The starting design is a 63-residue minibinder that lays two helices, joined by a loop, against the DNA-binding transcriptional regulator BolA from Paracoccaceae. All structures and binding effects described here come from computation, not experiment.

Target sequence: MIKLERTADHIEKTLREAFNPQELEVSDVSEAHRGHSGFQEGGESHFEVRITATHFSGMSRIAQHRAIHAALGRDCIERIHALALTVRGV

Starting binder sequence: MTEEEIIIEAYELFQEYMRDYYRRYGRPPDPYTYEYQMNFFIELAEEEIRALRLKKKKKKKKR

Co-folded model of the target and the binder:
């Protein structure tokens, strides 16, 4: 039996496994796209992630961004239209 | 890393995003999505530059 996993849940699971964060919030913010061209019903297009983990301490913002993209993987990143990240170290 | 290098790297990240989007969907993102993601990368660069400038300020203040 195949379970349909929501993209936000997949992102959360993946980032918890990769970074064991102190704080993690994944939000599907697709509704803010409503009324613009390209909007799709059902959400799952625009995501915001807030994450705090010791892994990110001492890293540049660009390095933090690349580490998160590497952990999520190409297949996950390409399922969504946009991703915004707020990343902190401890 | 210099402020100029930070801007260049953020631009490269945005170009990677655009390239990957094109590969998946065969078209550019819609204007809203384009601006949403572009603004994220601009803010990423600005935050890193602010952090760099703050480091320089602390060094100057500390004797």
């Amino acid at each position: 039996m195949i379970k349909l996993e929501r993209t936000a849940d997949h992102i959360e699971k993946t980032l918890r496994e990769a970074f064991n964060p102190q704080e993690l919030e994944v939000s599907d913010v697709s509704e803010a796209h409503r009324g613009h061209s390209g909007f799709q019903e059902g959400g799952e297009s625009h995501f915001e992630v807030r994450i705090t983990a010791t892994h990110f301490s001492g890293m540049s913002r660009i390095a933090q961004h690349r580490a998160i993209h590497a952990a999520l993987g190409r297949d996950c990143i390409e399922r969504i239209h946009a991703l915004a990240l707020t990343v902190r170290g401890v | 890393m210099t402020e100029e290098e930070i801007i260049i790297e953020a631009y490269e990240l945005f170009q990677e995003y655009m390239r990957d989007y094109y590969r998946r969907y065969g078209r550019p993102p819609d204007p809203y999505t384009y601006e949403y993601q572009m603004n994220f990368f601009i803010e990423l660069a600005e935050e890193e530059i602010r952090a760099l400038r703050l480091k320089k300020k602390k060094k100057k203040k500390k004797r």

The binder's first helix runs past the target's helical residues I62, H65 and R66 toward E78 and the loop residue H81. Its second helix crosses the target's strands at H46 and A82 to L85, then reaches R61.

The first trial makes the binder replacements Y36F, E48Q and A51E, and the design is predicted to grip the target far better. F36 gives up a hydrogen bond to target E48 but adds contact with V29 and L83, a largely nonpolar setting suited to phenylalanine. Binder Q48 gains a hydrogen bond to the backbone of target I62, and E51 forms a new salt bridge with target R61. Any of these could contribute, and all three enter the running best.

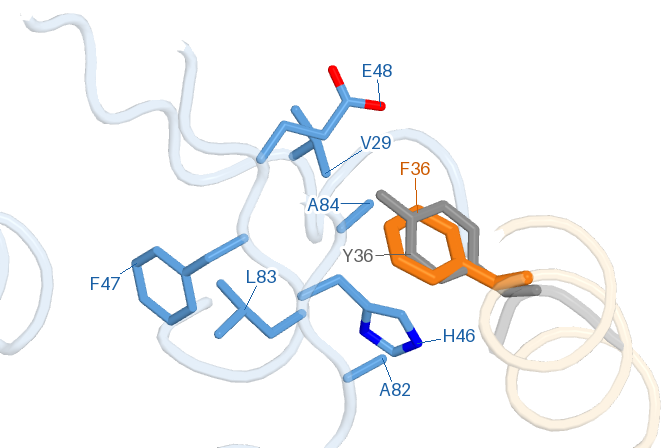
Y36F beside target V29, H46, E48 and A82 to A84, with the old side chain gray, the new one orange and target residues blue. Throughout, dashed lines are the polar contacts of just the one model drawn; a bond that most other predictions lack is treated as absent in the text.

The next trial combines T33S and F36V, which are computed to be strongly destabilizing for binding. No reliable placement emerges. T33 had hydrogen-bonded to target H46 and F36 had covered the neighbouring strands, so the smaller side chains may leave this surface underfilled.

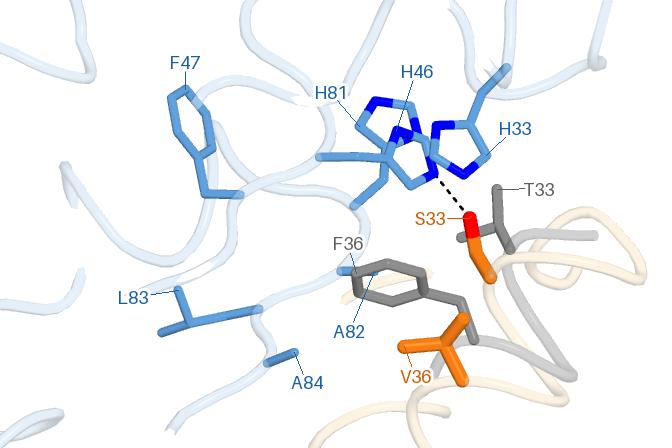
F36V and T33S near target H33, H46 and H81 to A84.

Assessed with L13F, Y17R and E47D, the binder underperforms the running best in prediction. F13 shifts from target I62 toward R66 and H69, while R17 trades a hydrogen bond to the backbone of target H81 for one to that of I77. Binder Y21 also loses H81, and D47, shorter than glutamate, no longer makes the salt bridge to target R61.

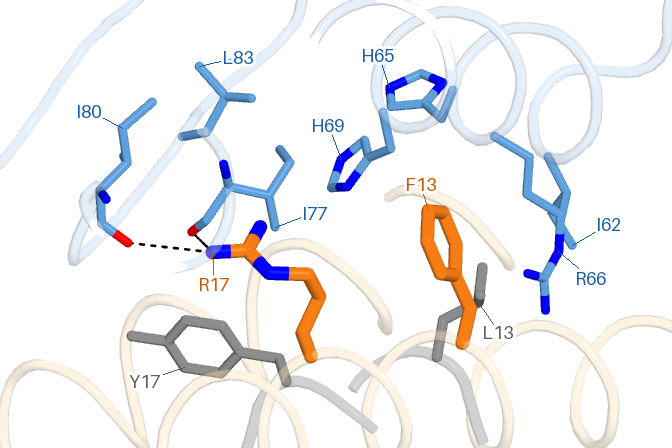
L13F and Y17R with target I62, H65, R66, H69 and I77.

With Y25F, F36M and F40N, the predicted grip is worse. F25 still touches target H81, but M36 loses V29, L83 and A84. N40 hydrogen-bonds to the backbone of target L85 while leaving H65, and that polar contact may be poor compensation for a broad ring.

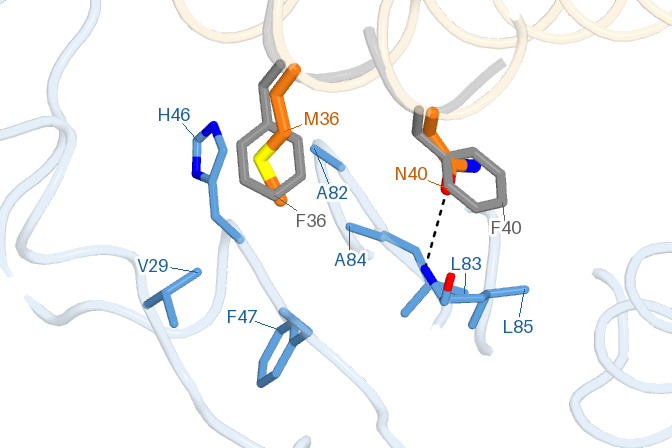
F36M and F40N against target V29, H46 and A82 to L85.

The variant carrying E9Y, F36G and Q48M is predicted to destabilize binding severely. Its position on the target is uncertain. The replacements remove the charge that paired with target R66, the ring over the strands and the amide that bonded to the backbone of target R61 and I62. Glycine may also weaken the helix.

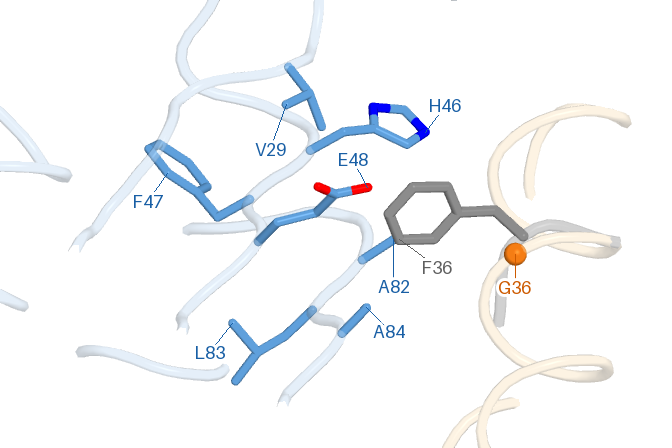
F36G, laid onto the earlier design's pose, near target V29, H46 and A82 to A84.

Given E9I, Y25W and E47P, the binder falls far below the running best in the model. Each position keeps its target neighbour, but the salt bridges from positions 9 and 47 to target R66 and R61 disappear. Binder Q48 also loses its hydrogen bonds to the target backbone, plausibly because the adjacent proline distorts the helix.

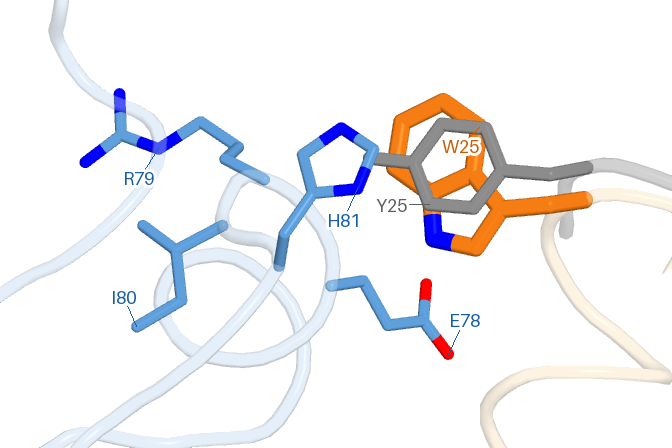
Y25W beside target E78 to H81.

With E9I, Y25E and F40Y, the binder is expected to hold the target far less well. No dependable arrangement is found. E25 replaces a ring that lay against target H81 with an acid that E78 might repel, Y40 brings a hydroxyl toward target A84 and L85, and I9 cannot pair with target R66.

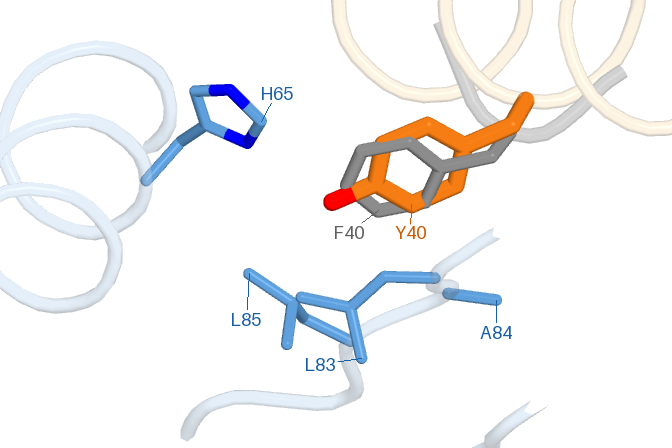
F40Y, laid onto the earlier design's pose, with target H65 and L83 to L85.

The pair L13M and E16K is computed to stabilize binding. M13 meets target I62 and H65 just as leucine did. E16 had by now only grazed target R66, and K16 has no lasting partner, while binder R24 loses a hydrogen bond to the backbone of target I80. These contacts do not explain the gain. Both replacements are carried forward.

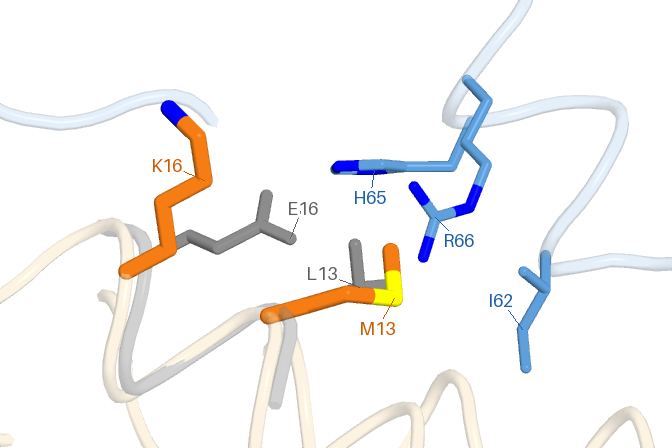
L13M and E16K near target I62, H65 and R66.

Assessed with Y32F, F40T and F41Y, the design is predicted to trail the running best. F32 adds contact with target A32 and H46, and Y41 gains a hydrogen bond to target H65. T40, however, keeps only target A84, losing H65 and L85, which makes the missing ring the likeliest cost.

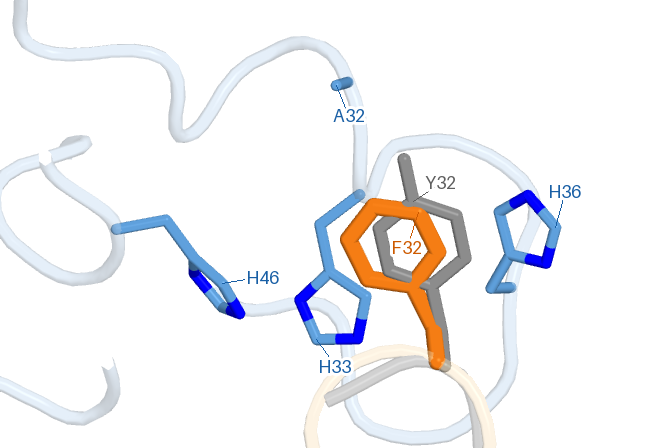
Y32F among target A32, H33, H36 and H46.

With E9N, R23Q and F40D, the modelled grip is much weaker. N9 loses the salt bridge to target R66, while position 23 has no steady partner before or after. D40 hydrogen-bonds to the backbone of target L85, but both it and binder F41 lose target H65. A charge is probably ill suited to this partly nonpolar site.

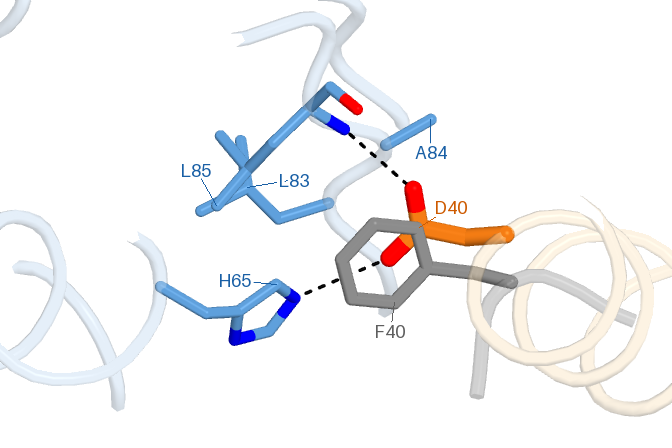
F40D beside target H65 and L83 to L85.

The replacements Y21H and F41Y are predicted to be highly destabilizing for binding. The complex cannot be modelled with confidence. Y21 had both rested against and hydrogen-bonded to target H81, which the shorter histidine may fail to reach. Y41 alters a ring that touched target H65, so the cause remains open.

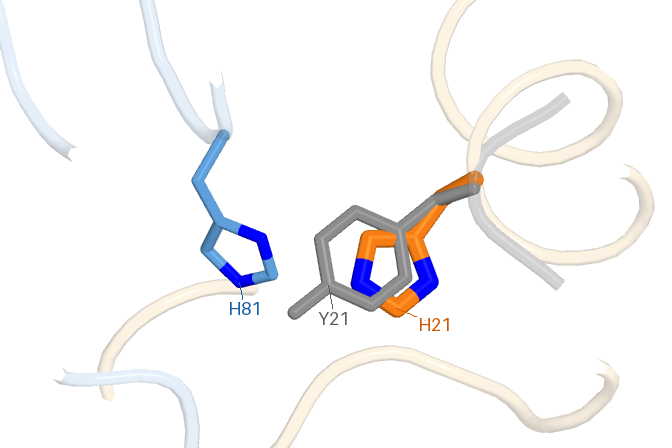
Y21H next to target H81.

Carrying Y25K and Q37N, the binder greatly underperforms the running best in the calculation. It finds no well-defined position. K25 removes a ring that now also hydrogen-bonded to target H81. N37 retains the amide of Q37, but may be too short to bond to the backbone of target L83.

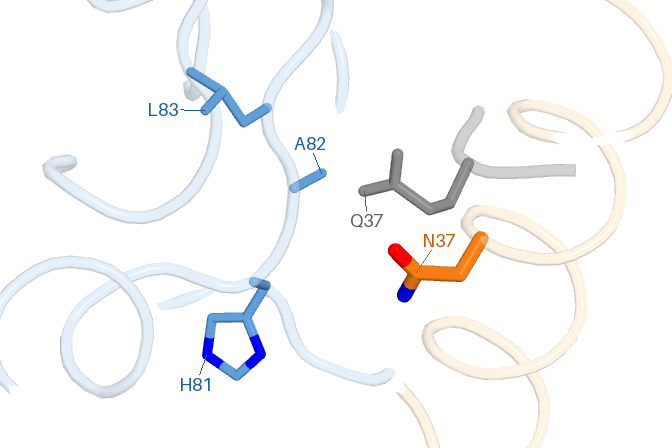
Q37N alongside target H81, A82 and L83.

With Y32F, L44Q and E51R, the predicted hold on the target is far poorer. The binding geometry is unresolved. Q44 puts a polar group where leucine lay against target R61, I62 and H65, and R51 turns the salt bridge with R61 into a likely repulsion. F32 removes a hydroxyl near target H33 and H36.

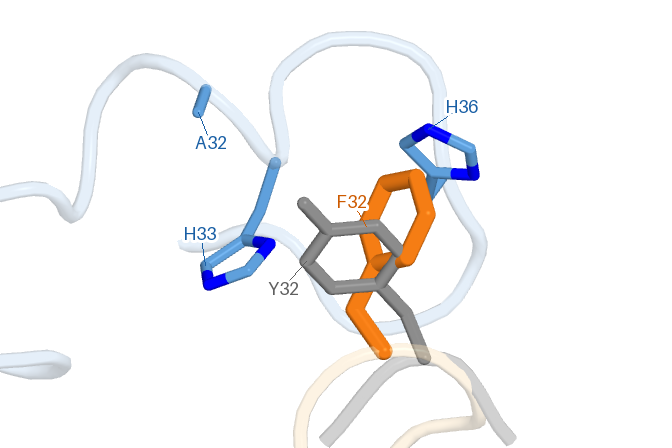
Y32F, laid onto the earlier design's pose, with target A32, H33 and H36.

The combination of R24V and F36M is computed to destabilize binding heavily. No trustworthy placement results. Valine cannot keep the hydrogen bond from R24 to the backbone of target E78. Methionine at 36 covered less of the target's strands in an earlier trial and may do so again.

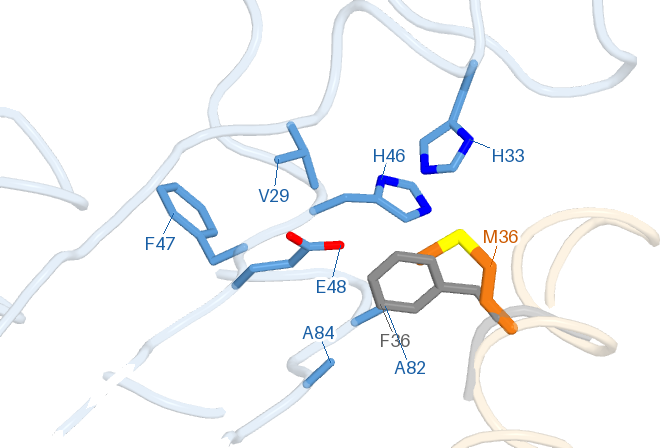
F36M, laid onto the earlier design's pose, near target V29, H46, A82 and A84.

Assessed with Y17N, R24H and E47S, the binder is expected to fall well short of the running best. Its placement is again doubtful. All three side chains shorten, endangering the hydrogen bonds to the backbone of target H81 and E78 and removing a salt bridge with target R61.

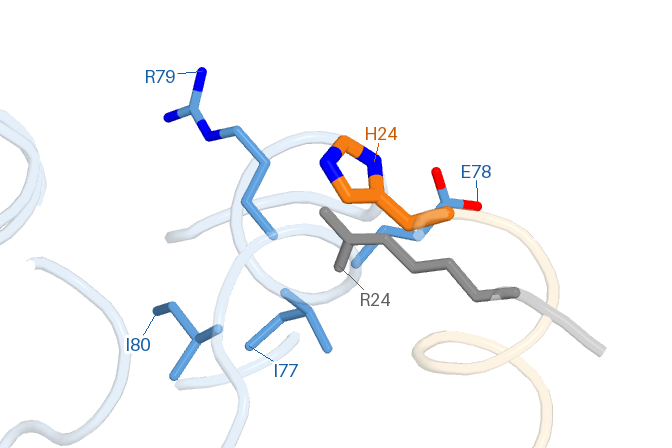
R24H beside target I77 to I80.

With D20R, R24V and Y25F, the binder is predicted to grip the target better. D20 had no steady partner, whereas R20 reaches target I77 and E78, where its positive charge should suit the glutamate. V24 and F25 lose their hydrogen bonds yet still touch target E78 and H81, respectively. Both appeared in poorer variants, so their effect evidently depends on the accompanying changes, or those changes caused the losses. All three join the running best.

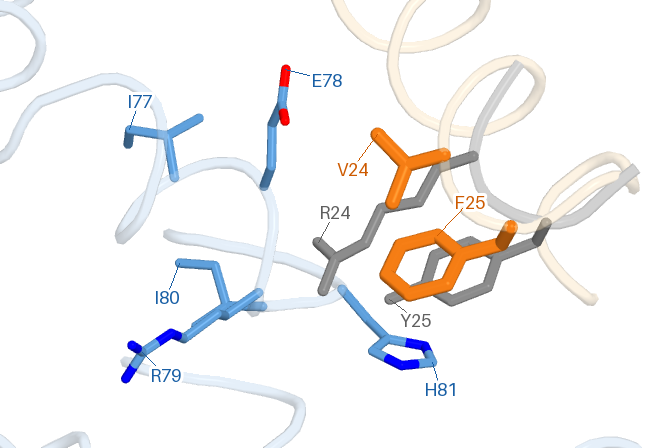
Y25F and R24V along target I77 to H81.

The replacements Y32F, F41Y and E43K are modelled as strongly destabilizing for binding. No convincing complex is obtained. Y32 had lain among target A32, H33, H36 and H46, F41 had touched target H65, and E43 had no stable contact. F32 and Y41 kept their target contacts when tried together earlier, so the contacts offer no clear explanation.

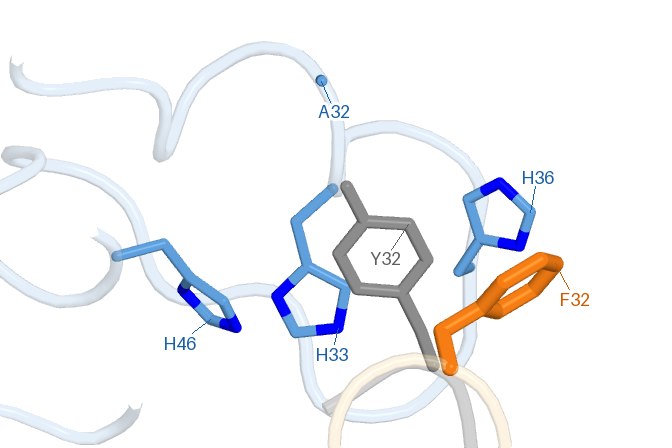
Y32F, laid onto the earlier design's pose, among target A32, H33, H36 and H46.

The best design overall carries L13M, E16K, D20R, R24V, Y25F, Y36F, E48Q and A51E. It is predicted to bind far better than the start, with a confidently modelled interface.

Final binder sequence: MTEEEIIIEAYEMFQKYMRRYYRVFGRPPDPYTYEFQMNFFIELAEEQIRELRLKKKKKKKKR

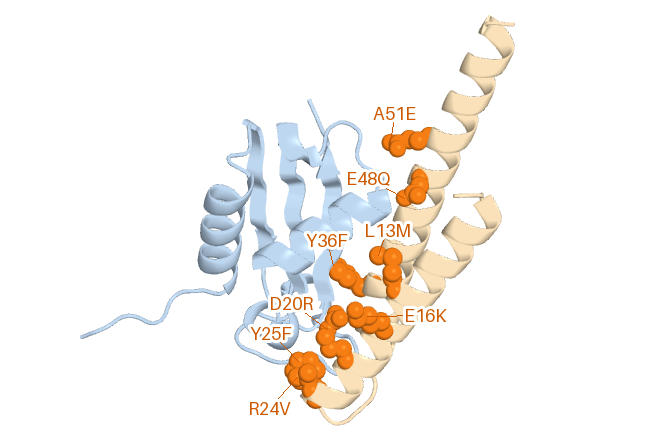
The whole final complex, with the target pale blue, the binder pale orange and side chains that differ from the start as orange spheres.

Because replacements were always grouped, the preferences at single positions are inferences. The predictions favor phenylalanine at binder positions 36 and 40, covering the target's strands from V29 and H46 across to L85, with T33 and Q37 supplying hydrogen bonds to target H46 and the backbone of L83. Around target R61, I62, H65 and R66, they favor glutamates at binder 9, 47 and 51, glutamine at 48, and nonpolar M13, F41 and L44. Target H81 is best met by the rings of binder Y17, Y21 and F25, target E78 by arginines at 20 and 23, and target H33 and H36 by binder Y32. The predictions argue against smaller or polar side chains at 36 and 40, proline within the second helix, charged residues at 25, and losing or reversing the acidic charges that face the target's R61.